Client: The target is the type II toxin-antitoxin system HicB family antitoxin from Gammaproteobacteria: MQPYLIEMLWSAEDNAYLCIAPDLPGCSAVGDTPVEAVREMQDAMTAWLEACVAMGREQPQPIAQFRRVA

The starting antibody Fv is: VH: QVQLVQSGAEVRKPGASVTVSCKTSGYGFRSHSYVWVRQAPGQGLEWMGVIKRKPDDQYFAQKFKGRVTLTRDTSTSTVFMELSSLRSDDTAIYYCARYQYIRVSGYVTRVILFWGQGTLVTVSS VL: DIVMTQSPLSLPVTPGEAASISCRSSQSLLDSNGYNYLDWYLQKPGQSPQLLIYLASNRFTGVPHRFSGSGSGTEFTLKISRVEAEDVGVYYCMQHLSDYTFGQGTKVEIK

The predicted pose of the binder on its target:
């Protein structure tokens, strides 16, 4: 799996931590703790990318990023 | 892949109840909310309600309050919709679906992304 | 309650021609964050709905570039630049600024 950016934020709607990947539209997962949300997100990204292959779509390149670490 | 597979067609008389099941496969049953949308014959889509990750966390469109009950079962990865006090105008295809989030500049938005195949419920005397 | 009104309700097209579908809301769908909370769905014959456009103008992954969405506030348009046979079905706009409301649908069919 390529190194996609994962963003985590608190979702008031879900009363939980939300993970999203900006380069993988619709790939998201929530969890009650940050660790749970990341675990669910790993499964979500794997499944999202497998669906691309199954549909014959190209997998996105990981272009979303934050500033480089100094 | 995420799939939502619904139970088969149902026929009921007015005043009865019906339950439609929505069995999910793939990832994220515990980490996602499920919605119900219906479509009367020859008509458009109508949002009914949502059951969030926690079973007691439910919200319904006003016209369905008091008649719709949603439940979810983690052991079978299945969501259930029960509609009571059926009327002939409840004849429709009932869809279960799942929200996902998409990143946009500065925000996230929620979309209805995965849909079941639909279940026809016919209410006739 | 936000009422969503689509026009036309029926749109017969010849393959290769452009198609345009309007969606009007009874209230502005533009939020203070600058986004219009209006999505477009396609329901092909015998299938479940599928997402085409989110937040008025963003194509979802895998949606052909011949589909484009535009508009703001109370008036929105979905355009198909060159209709193909696979584009037949019923197109719905949906607002999600306050609750969830679909338009009546626009049936696109080959004539």
């Amino acid at each position: 799996m390529q190194p996609y950016l994962i963003e985590m934020l608190w979702s008031a709607e879900d009363n939980a931590y939300l993970c999203i990947a900006p380069d993988l539209p619709g790939c998201s997962a929530v969890g009650d703790t940050p660790v749970e949300a990341v675990r669910e997100m790993q499964d979500a990204m794997t499944a999202w990318l497998e669906a691309c292959v199954a549909m014959g779509r190209e997998q996105p390149q990981p272009i979303a990023q934050f500033r480089r670490v100094a | 892949q995420v799939q939502l597979v619904q139970s088969g067609a149902e026929v009921r008389k007015p005043g009865a109840s019906v339950t439609v099941s929505c069995k999910t496969s793939g990832y994220g049953f515990r980490s996602h909310s499920y919605v119900w949308v219906r479509q009367a014959p020859g008509q458009g889509l109508e949002w009914m309600g949502v059951i969030k990750r926690k079973p007691d966390d439910q919200y319904f469109a006003q016209k369905f309050k008091g008649r719709v009950t949603l439940t979810r079962d983690t052991s079978t990865s299945t969501v259930f919709m029960e509609l009571s006090s059926l009327r002939s105008d409840d004849t429709a295809i009932y869809y279960c679906a799942r929200y996902q989030y998409i990143r946009v500049s500065g925000y996230v938005t929620r979309v209805i992304l995965f849909w079941g195949q639909g279940t026809l419920v016919t209410v006739s005397s | 309650d936000i009422v969503m009104t689509q026009s036309p309700l029926s749109l017969p097209v010849t393959p290769g021609e452009a198609a345009s579908i309007s969606c009007r809301s009874s209230q502005s769908l533009l939020d203070s964050n600058g986004y219009n909370y209006l999505d477009w769905y396609l329901q092909k014959p015998g299938q479940s709905p599928q997402l085409l456009i989110y937040l008025a103008s963003n194509r979802f992954t895998g949606v052909p570039h011949r589909f484009s969405g535009s508009g703001s506030g109370t008036e929105f348009t979905l355009k198909i630049s060159r209709v193909e046979a696979e584009d037949v079905g019923v197109y719905y706009c949906m607002q999600h600024l306050s609750d969830y409301t679909f338009g009546q649908g626009t049936k696109v069919e080959i004539k």

Consultant: All structures and binding outcomes here are computed predictions, and none has been measured.

Client: The first round is H:Ile102→Thr, numbering sequentially along each chain. This CDR-H3 isoleucine packs against the target's Pro25. Is the variant a stronger binder?

Consultant: No, it is predicted to bind about as well. Threonine trades that packing for a hydrogen bond to the target's Gly26 backbone, perhaps an even exchange. The starting design remains the running best.

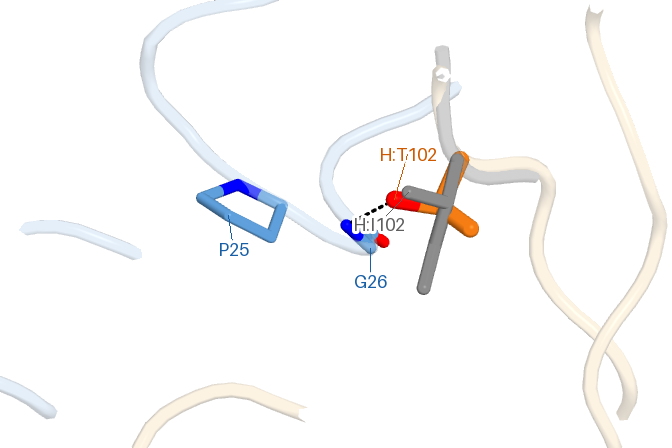
H:Ile102→Thr beside target Pro25 and Gly26, with the old side chain gray, the new one orange and target residues blue. Each close-up shows one of several predicted models, with close polar atoms joined by dashes; the text goes by what most predictions agree on, which may be fewer bonds.

Client: H:Gln100, in CDR-H3, rests on the target's Gly26 and hydrogen-bonds to its backbone and to Ser28. Does H:Gln100→Met help or hurt?

Consultant: It hurts predicted binding. Methionine only grazes both residues, probably because it cannot replace the amide's hydrogen bonds.

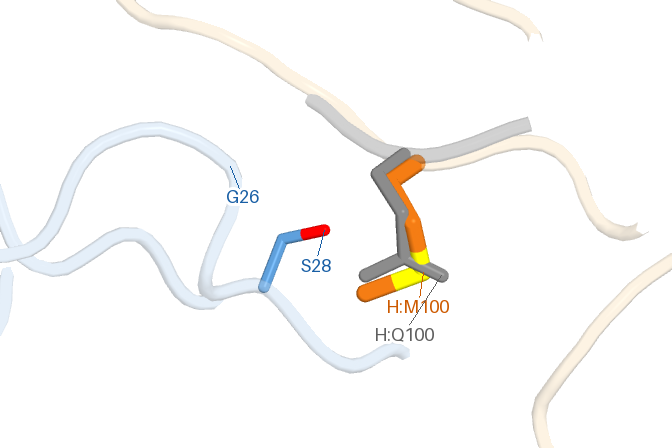
H:Gln100→Met with target Gly26 and Ser28.

Client: H:Arg110, also in CDR-H3, packs against the target's Glu13 and forms a salt bridge with it. Is H:Arg110→Tyr worth synthesizing for tighter binding?

Consultant: No, it is expected to bind worse. No reliable pose emerges, but losing the positive charge opposite Glu13 is a plausible cause.

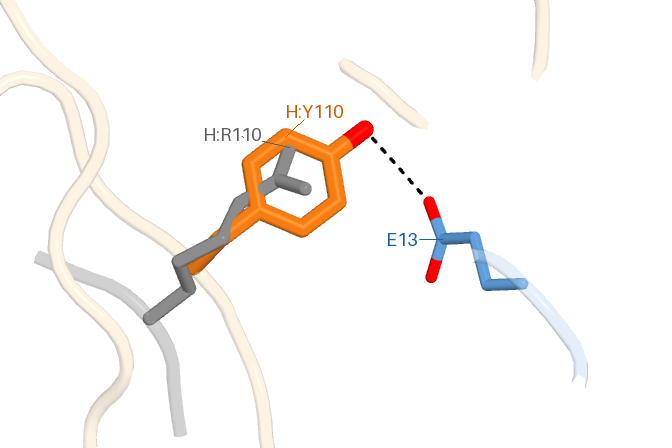
H:Arg110→Tyr with target Glu13.

Client: Describe how H:Arg110→Lys, at that same salt bridge, compares with the running best.

Consultant: Its predicted binding is about the same. Lysine keeps both the packing and the bridge to Glu13, suggesting that either long, positive side chain serves. Arginine stays.

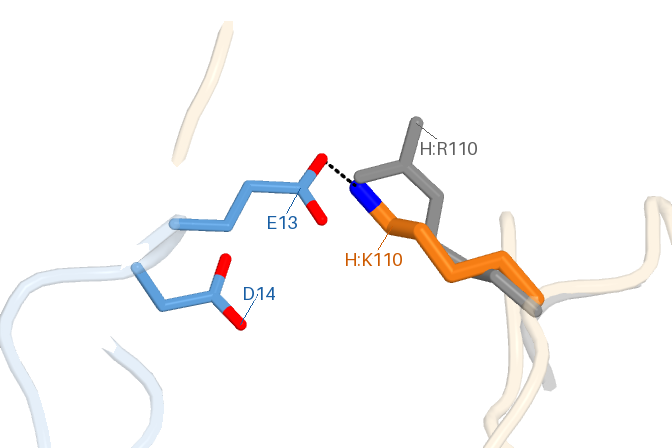
H:Arg110→Lys with target Glu13 and Asp14.

Client: Next is H:Arg103→His/H:Leu113→His, in CDR-H3. The arginine pairs with the target's Glu7 and packs against Glu7, Ile20 and Pro22, while the leucine brushes Gly26. Is this a stronger binder?

Consultant: No, it is predicted to be weaker, and its pose is uncertain. Shorter, mostly neutral histidine may fail to replace the Glu7 salt bridge, though either mutation could be responsible.

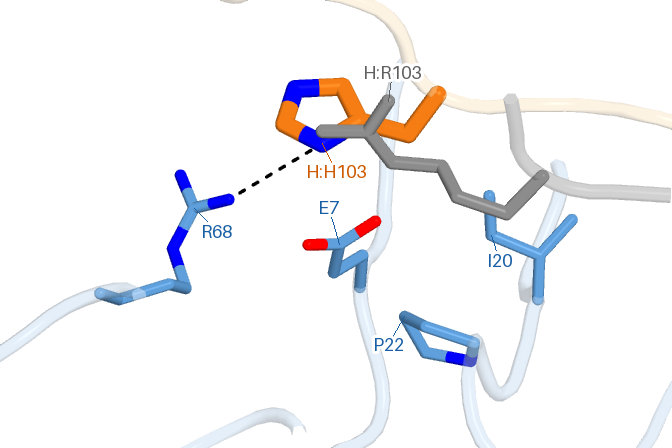
H:Arg103→His with target Glu7, Ile20, Pro22 and Arg68.

Client: Does H:Leu113→Met, at that glancing contact with Gly26, help or hurt?

Consultant: Neither, in the prediction. Flexible methionine settles against Gly26, but this small contact apparently adds little, so leucine stays.

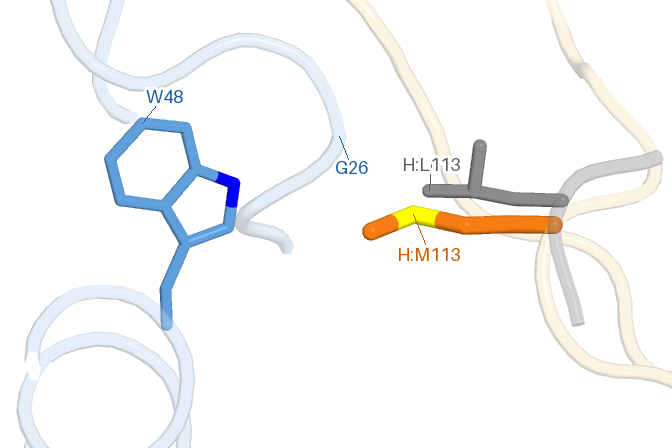
H:Leu113→Met with target Gly26 and Trp48.

Client: In CDR-H2, H:Arg53 packs against the target's Val30 and forms a salt bridge with Asp32. In CDR-H3, H:Tyr101 lies against the target's Asp14, Leu18 and Ser28, hydrogen-bonding to Asp14 and, through its backbone, to Gly26 and Ser28. Is H:Arg53→Gly/H:Tyr101→Thr worth synthesizing?

Consultant: No, predicted binding is far worse, with no dependable pose. Shrinking two well-connected side chains probably strips away packing and polar contacts together, but their shares cannot be separated.

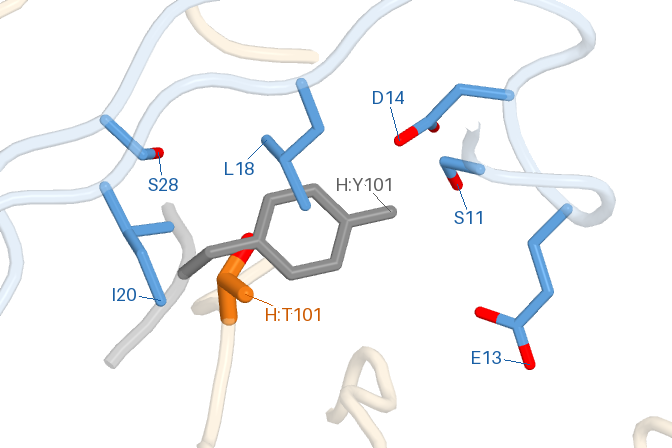
H:Tyr101→Thr with target Ser11, Glu13, Asp14, Leu18, Ile20 and Ser28.

Client: Describe how H:Ile102→Leu, at the Pro25 contact, compares with the running best.

Consultant: It binds more weakly in the model. Leucine still reaches Pro25, but H:Gln100 loses its packing on Gly26 and L:Phe60 its packing on Pro25, despite some gains elsewhere. Isoleucine and threonine both branch at the beta carbon, a shape this loop may prefer.

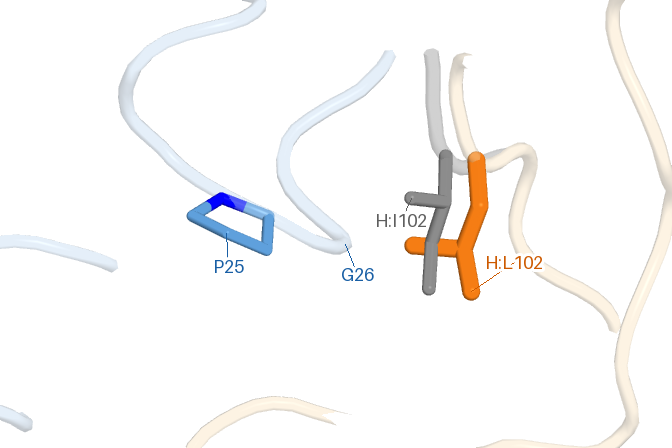
H:Ile102→Leu with target Pro25 and Gly26.

Client: H:Arg110→Asn replaces Glu13's salt-bridge partner. Is it a stronger binder?

Consultant: No, it is predicted to be weaker, without a trustworthy pose. Taken with tyrosine and lysine, this suggests that polarity cannot substitute for positive charge here.

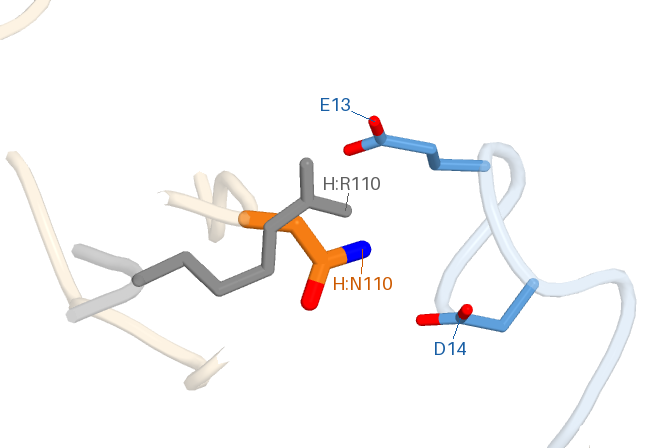
H:Arg110→Asn with target Glu13 and Asp14.

Client: H:Val111, in CDR-H3, has no consistent contact with the target. Does H:Val111→Ile help or hurt?

Consultant: It helps predicted binding and becomes the running best. Isoleucine just grazes the target's Gly26, and H:Tyr101 loses its packing on Asp14, so the contacts hardly explain the gain. The extra carbon might support the loop's shape.

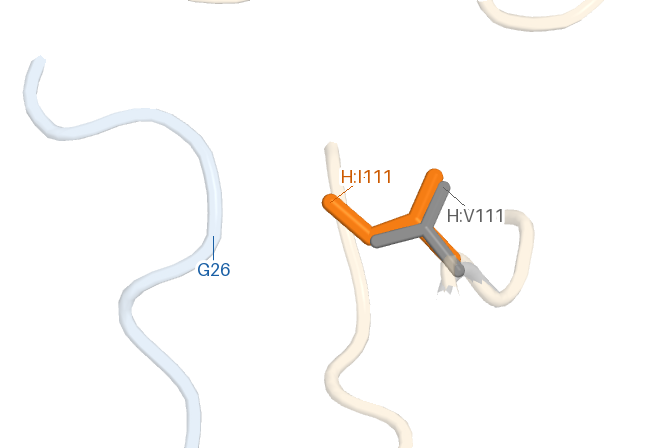
H:Val111→Ile with target Gly26.

Client: H:Tyr27, in CDR-H1, lies against the target's helix at Asp43, Ala44 and Ala47. L:Phe60, in CDR-L2, packs against Pro25. Is H:Tyr27→Ser/L:Phe60→Gly worth synthesizing?

Consultant: No, it is expected to bind worse. The pose shifts: serine hydrogen-bonds to the Ala44 backbone and touches Ala44, Ala47 and Trp48, while glycine makes no lasting contact. H:His32 also loses its bond to the target's Ser28 backbone. Removing both rings may unseat the antibody, though neither mutation can be blamed alone.

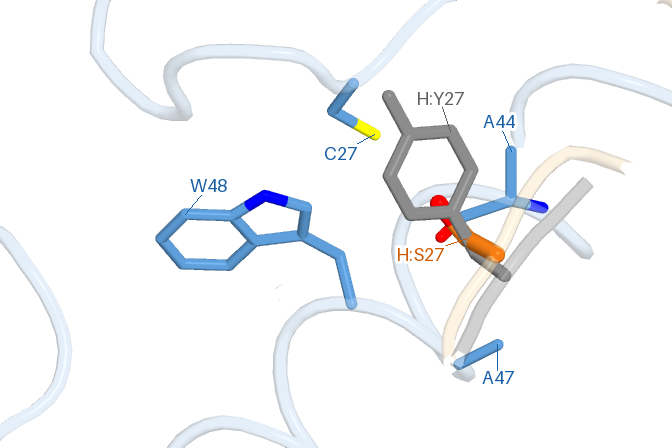
H:Tyr27→Ser with target Cys27, Ala44, Ala47 and Trp48, the old binder laid onto the new pose.

Client: Describe how H:Tyr27→Leu, on that same helix, compares with the running best.

Consultant: It is predicted to bind about equally well. Leucine touches only Asp43, but H:Arg30 gains packing on the target's Glu40 and H:Ser31 a backbone hydrogen bond with Val30, perhaps offsetting the losses. The ring seems dispensable, though tyrosine stays.

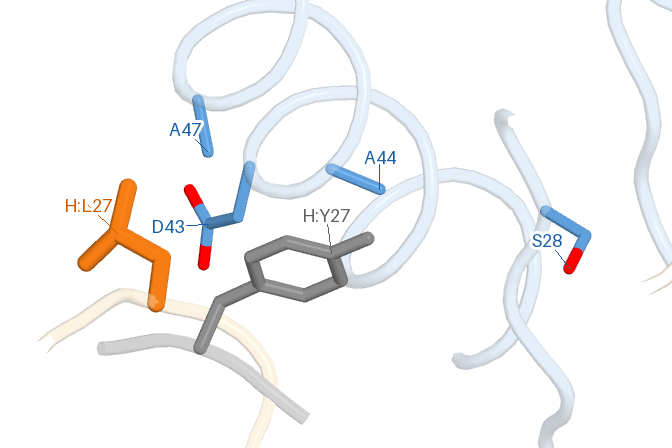
H:Tyr27→Leu with target Ser28, Asp43, Ala44 and Ala47.

Client: Now take H:Ile102→Thr/L:His96→Phe. The isoleucine packs against Pro25, and the CDR-L3 histidine has no regular target contact. Is this a stronger binder?

Consultant: Yes, it is predicted to be stronger, and both mutations enter the running best. Threonine now packs against Pro25 as well as hydrogen-bonding to the Gly26 backbone, while H:Gln100 loses its bond to Ser28. Phenylalanine makes no steady contact. Threonine alone was neutral before H:Ile111 arrived, so the gain could come from phenylalanine acting indirectly or from the combination.

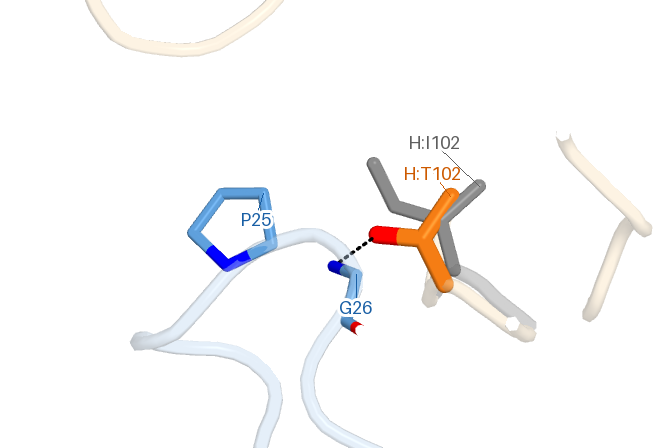
H:Ile102→Thr with target Pro25 and Gly26.

Client: H:Gln100 still rests on Gly26 and hydrogen-bonds to its backbone. Does H:Gln100→Trp help or hurt?

Consultant: It hurts predicted binding badly. Tryptophan packs against the target's Gly26 and Cys27 but, like methionine, loses the backbone hydrogen bond. That bond probably matters more than added bulk.

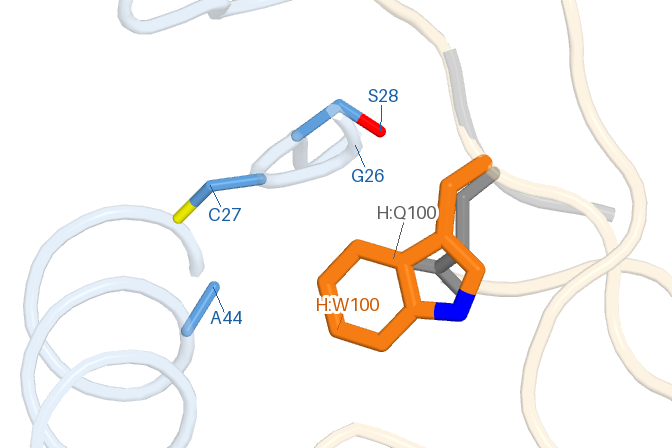
H:Gln100→Trp with target Gly26, Cys27, Ser28 and Ala44.

Client: L:Thr61, in CDR-L2, now only skims the target's Pro25, Trp48 and Arg57. Is L:Thr61→Gln worth synthesizing?

Consultant: Probably not, as predicted binding looks unchanged. The longer glutamine packs against Trp48 and Arg57, while H:Arg110 loses its packing on Glu13. The added contact seems to bring no net benefit, and threonine stays.

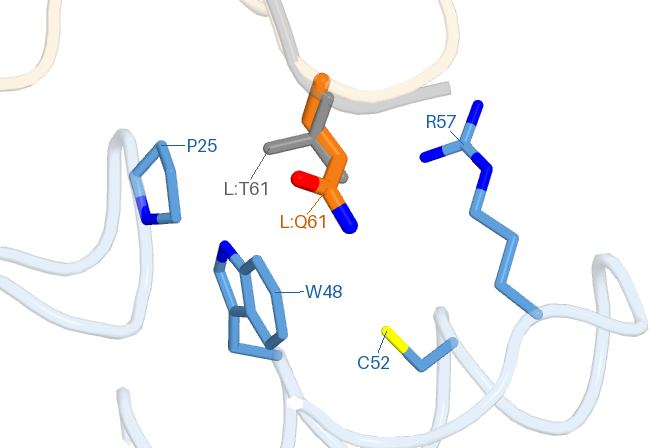
L:Thr61→Gln with target Pro25, Trp48, Cys52 and Arg57.

Client: H:Thr102 packs against Pro25 and hydrogen-bonds to the Gly26 backbone. Describe how H:Thr102→Ser compares with the running best.

Consultant: It is expected to bind more weakly. Serine keeps the hydrogen bond but loses the packing. Since leucine kept that packing and also fared worse, beta branching is the explanation that best fits every variant here.

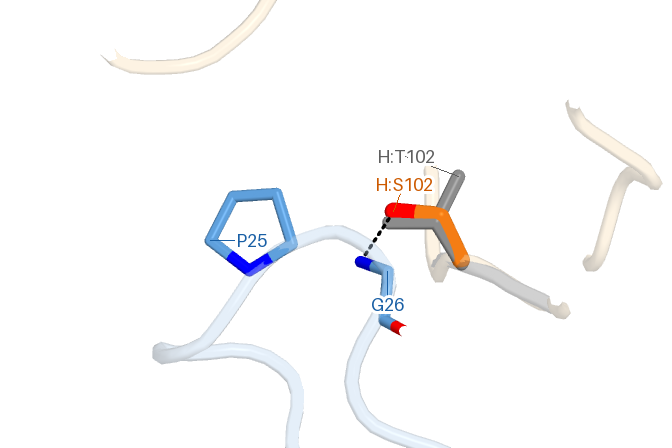
H:Thr102→Ser with target Pro25 and Gly26.

Client: H:Arg53 packs against Val30 and forms a salt bridge with Asp32. Is H:Arg53→His a stronger binder?

Consultant: Yes, it is predicted to be stronger and becomes the running best. Histidine hydrogen-bonds to Asp32 and packs against both Val30 and Asp14. H:Ser31 and H:His32 gain packing on the target's Ala29, and H:Lys52 gains a salt bridge with Asp14. The compact ring may let neighboring residues sit closer while still giving Asp32 a partner.

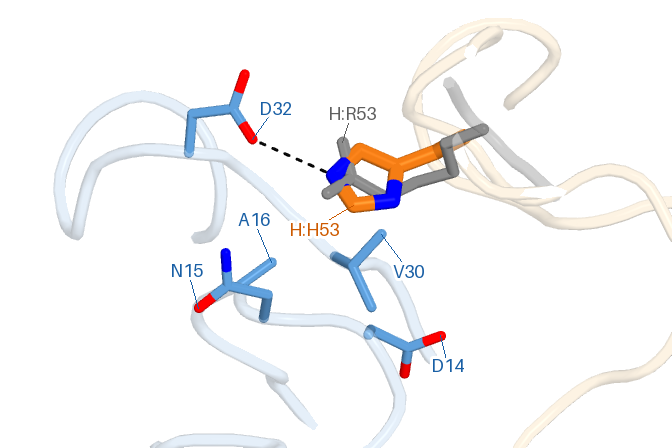
H:Arg53→His with target Asp14, Asn15, Ala16, Val30 and Asp32.

Client: Which design is best overall?

Consultant: The one carrying H:Arg53→His/H:Ile102→Thr/H:Val111→Ile/L:His96→Phe. It is predicted to bind far better than the start, with a confidently modelled interface: VH: QVQLVQSGAEVRKPGASVTVSCKTSGYGFRSHSYVWVRQAPGQGLEWMGVIKHKPDDQYFAQKFKGRVTLTRDTSTSTVFMELSSLRSDDTAIYYCARYQYTRVSGYVTRIILFWGQGTLVTVSS VL: DIVMTQSPLSLPVTPGEAASISCRSSQSLLDSNGYNYLDWYLQKPGQSPQLLIYLASNRFTGVPHRFSGSGSGTEFTLKISRVEAEDVGVYYCMQFLSDYTFGQGTKVEIK

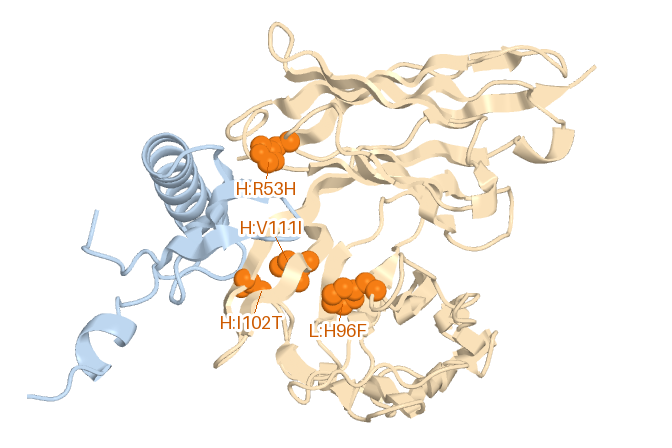
The final complex, with the target pale blue, the binder pale orange and side chains that differ from the start as orange spheres.

Client: What does this target want from a binder?

Consultant: The predictions favor a CDR-H3 fitted to the target's stretch from Pro25 to Ser28. That means glutamine at H:100 to bond with the Gly26 backbone, and a beta-branched residue at H:102, where threonine can both pack and hydrogen-bond. H:Tyr101 and H:Arg103 are richly connected and look worth keeping, though each was changed only alongside another residue.

Around the acidic residues, they favor arginine or lysine at H:110 for Glu13, and histidine at H:53 by Asp14, Val30 and Asp32, flanked by H:Lys52 and H:Lys54. Isoleucine is preferred at H:111 despite minimal contact, and L:Phe96 belongs to an improving pair. H:27, H:113 and L:61 each tolerate a substitution without gain.

They argue against hydrophobic replacements at H:100, neutral residues at H:110, leucine or serine at H:102, and shrinking two contact side chains at once. More contact alone does not reliably improve predicted binding.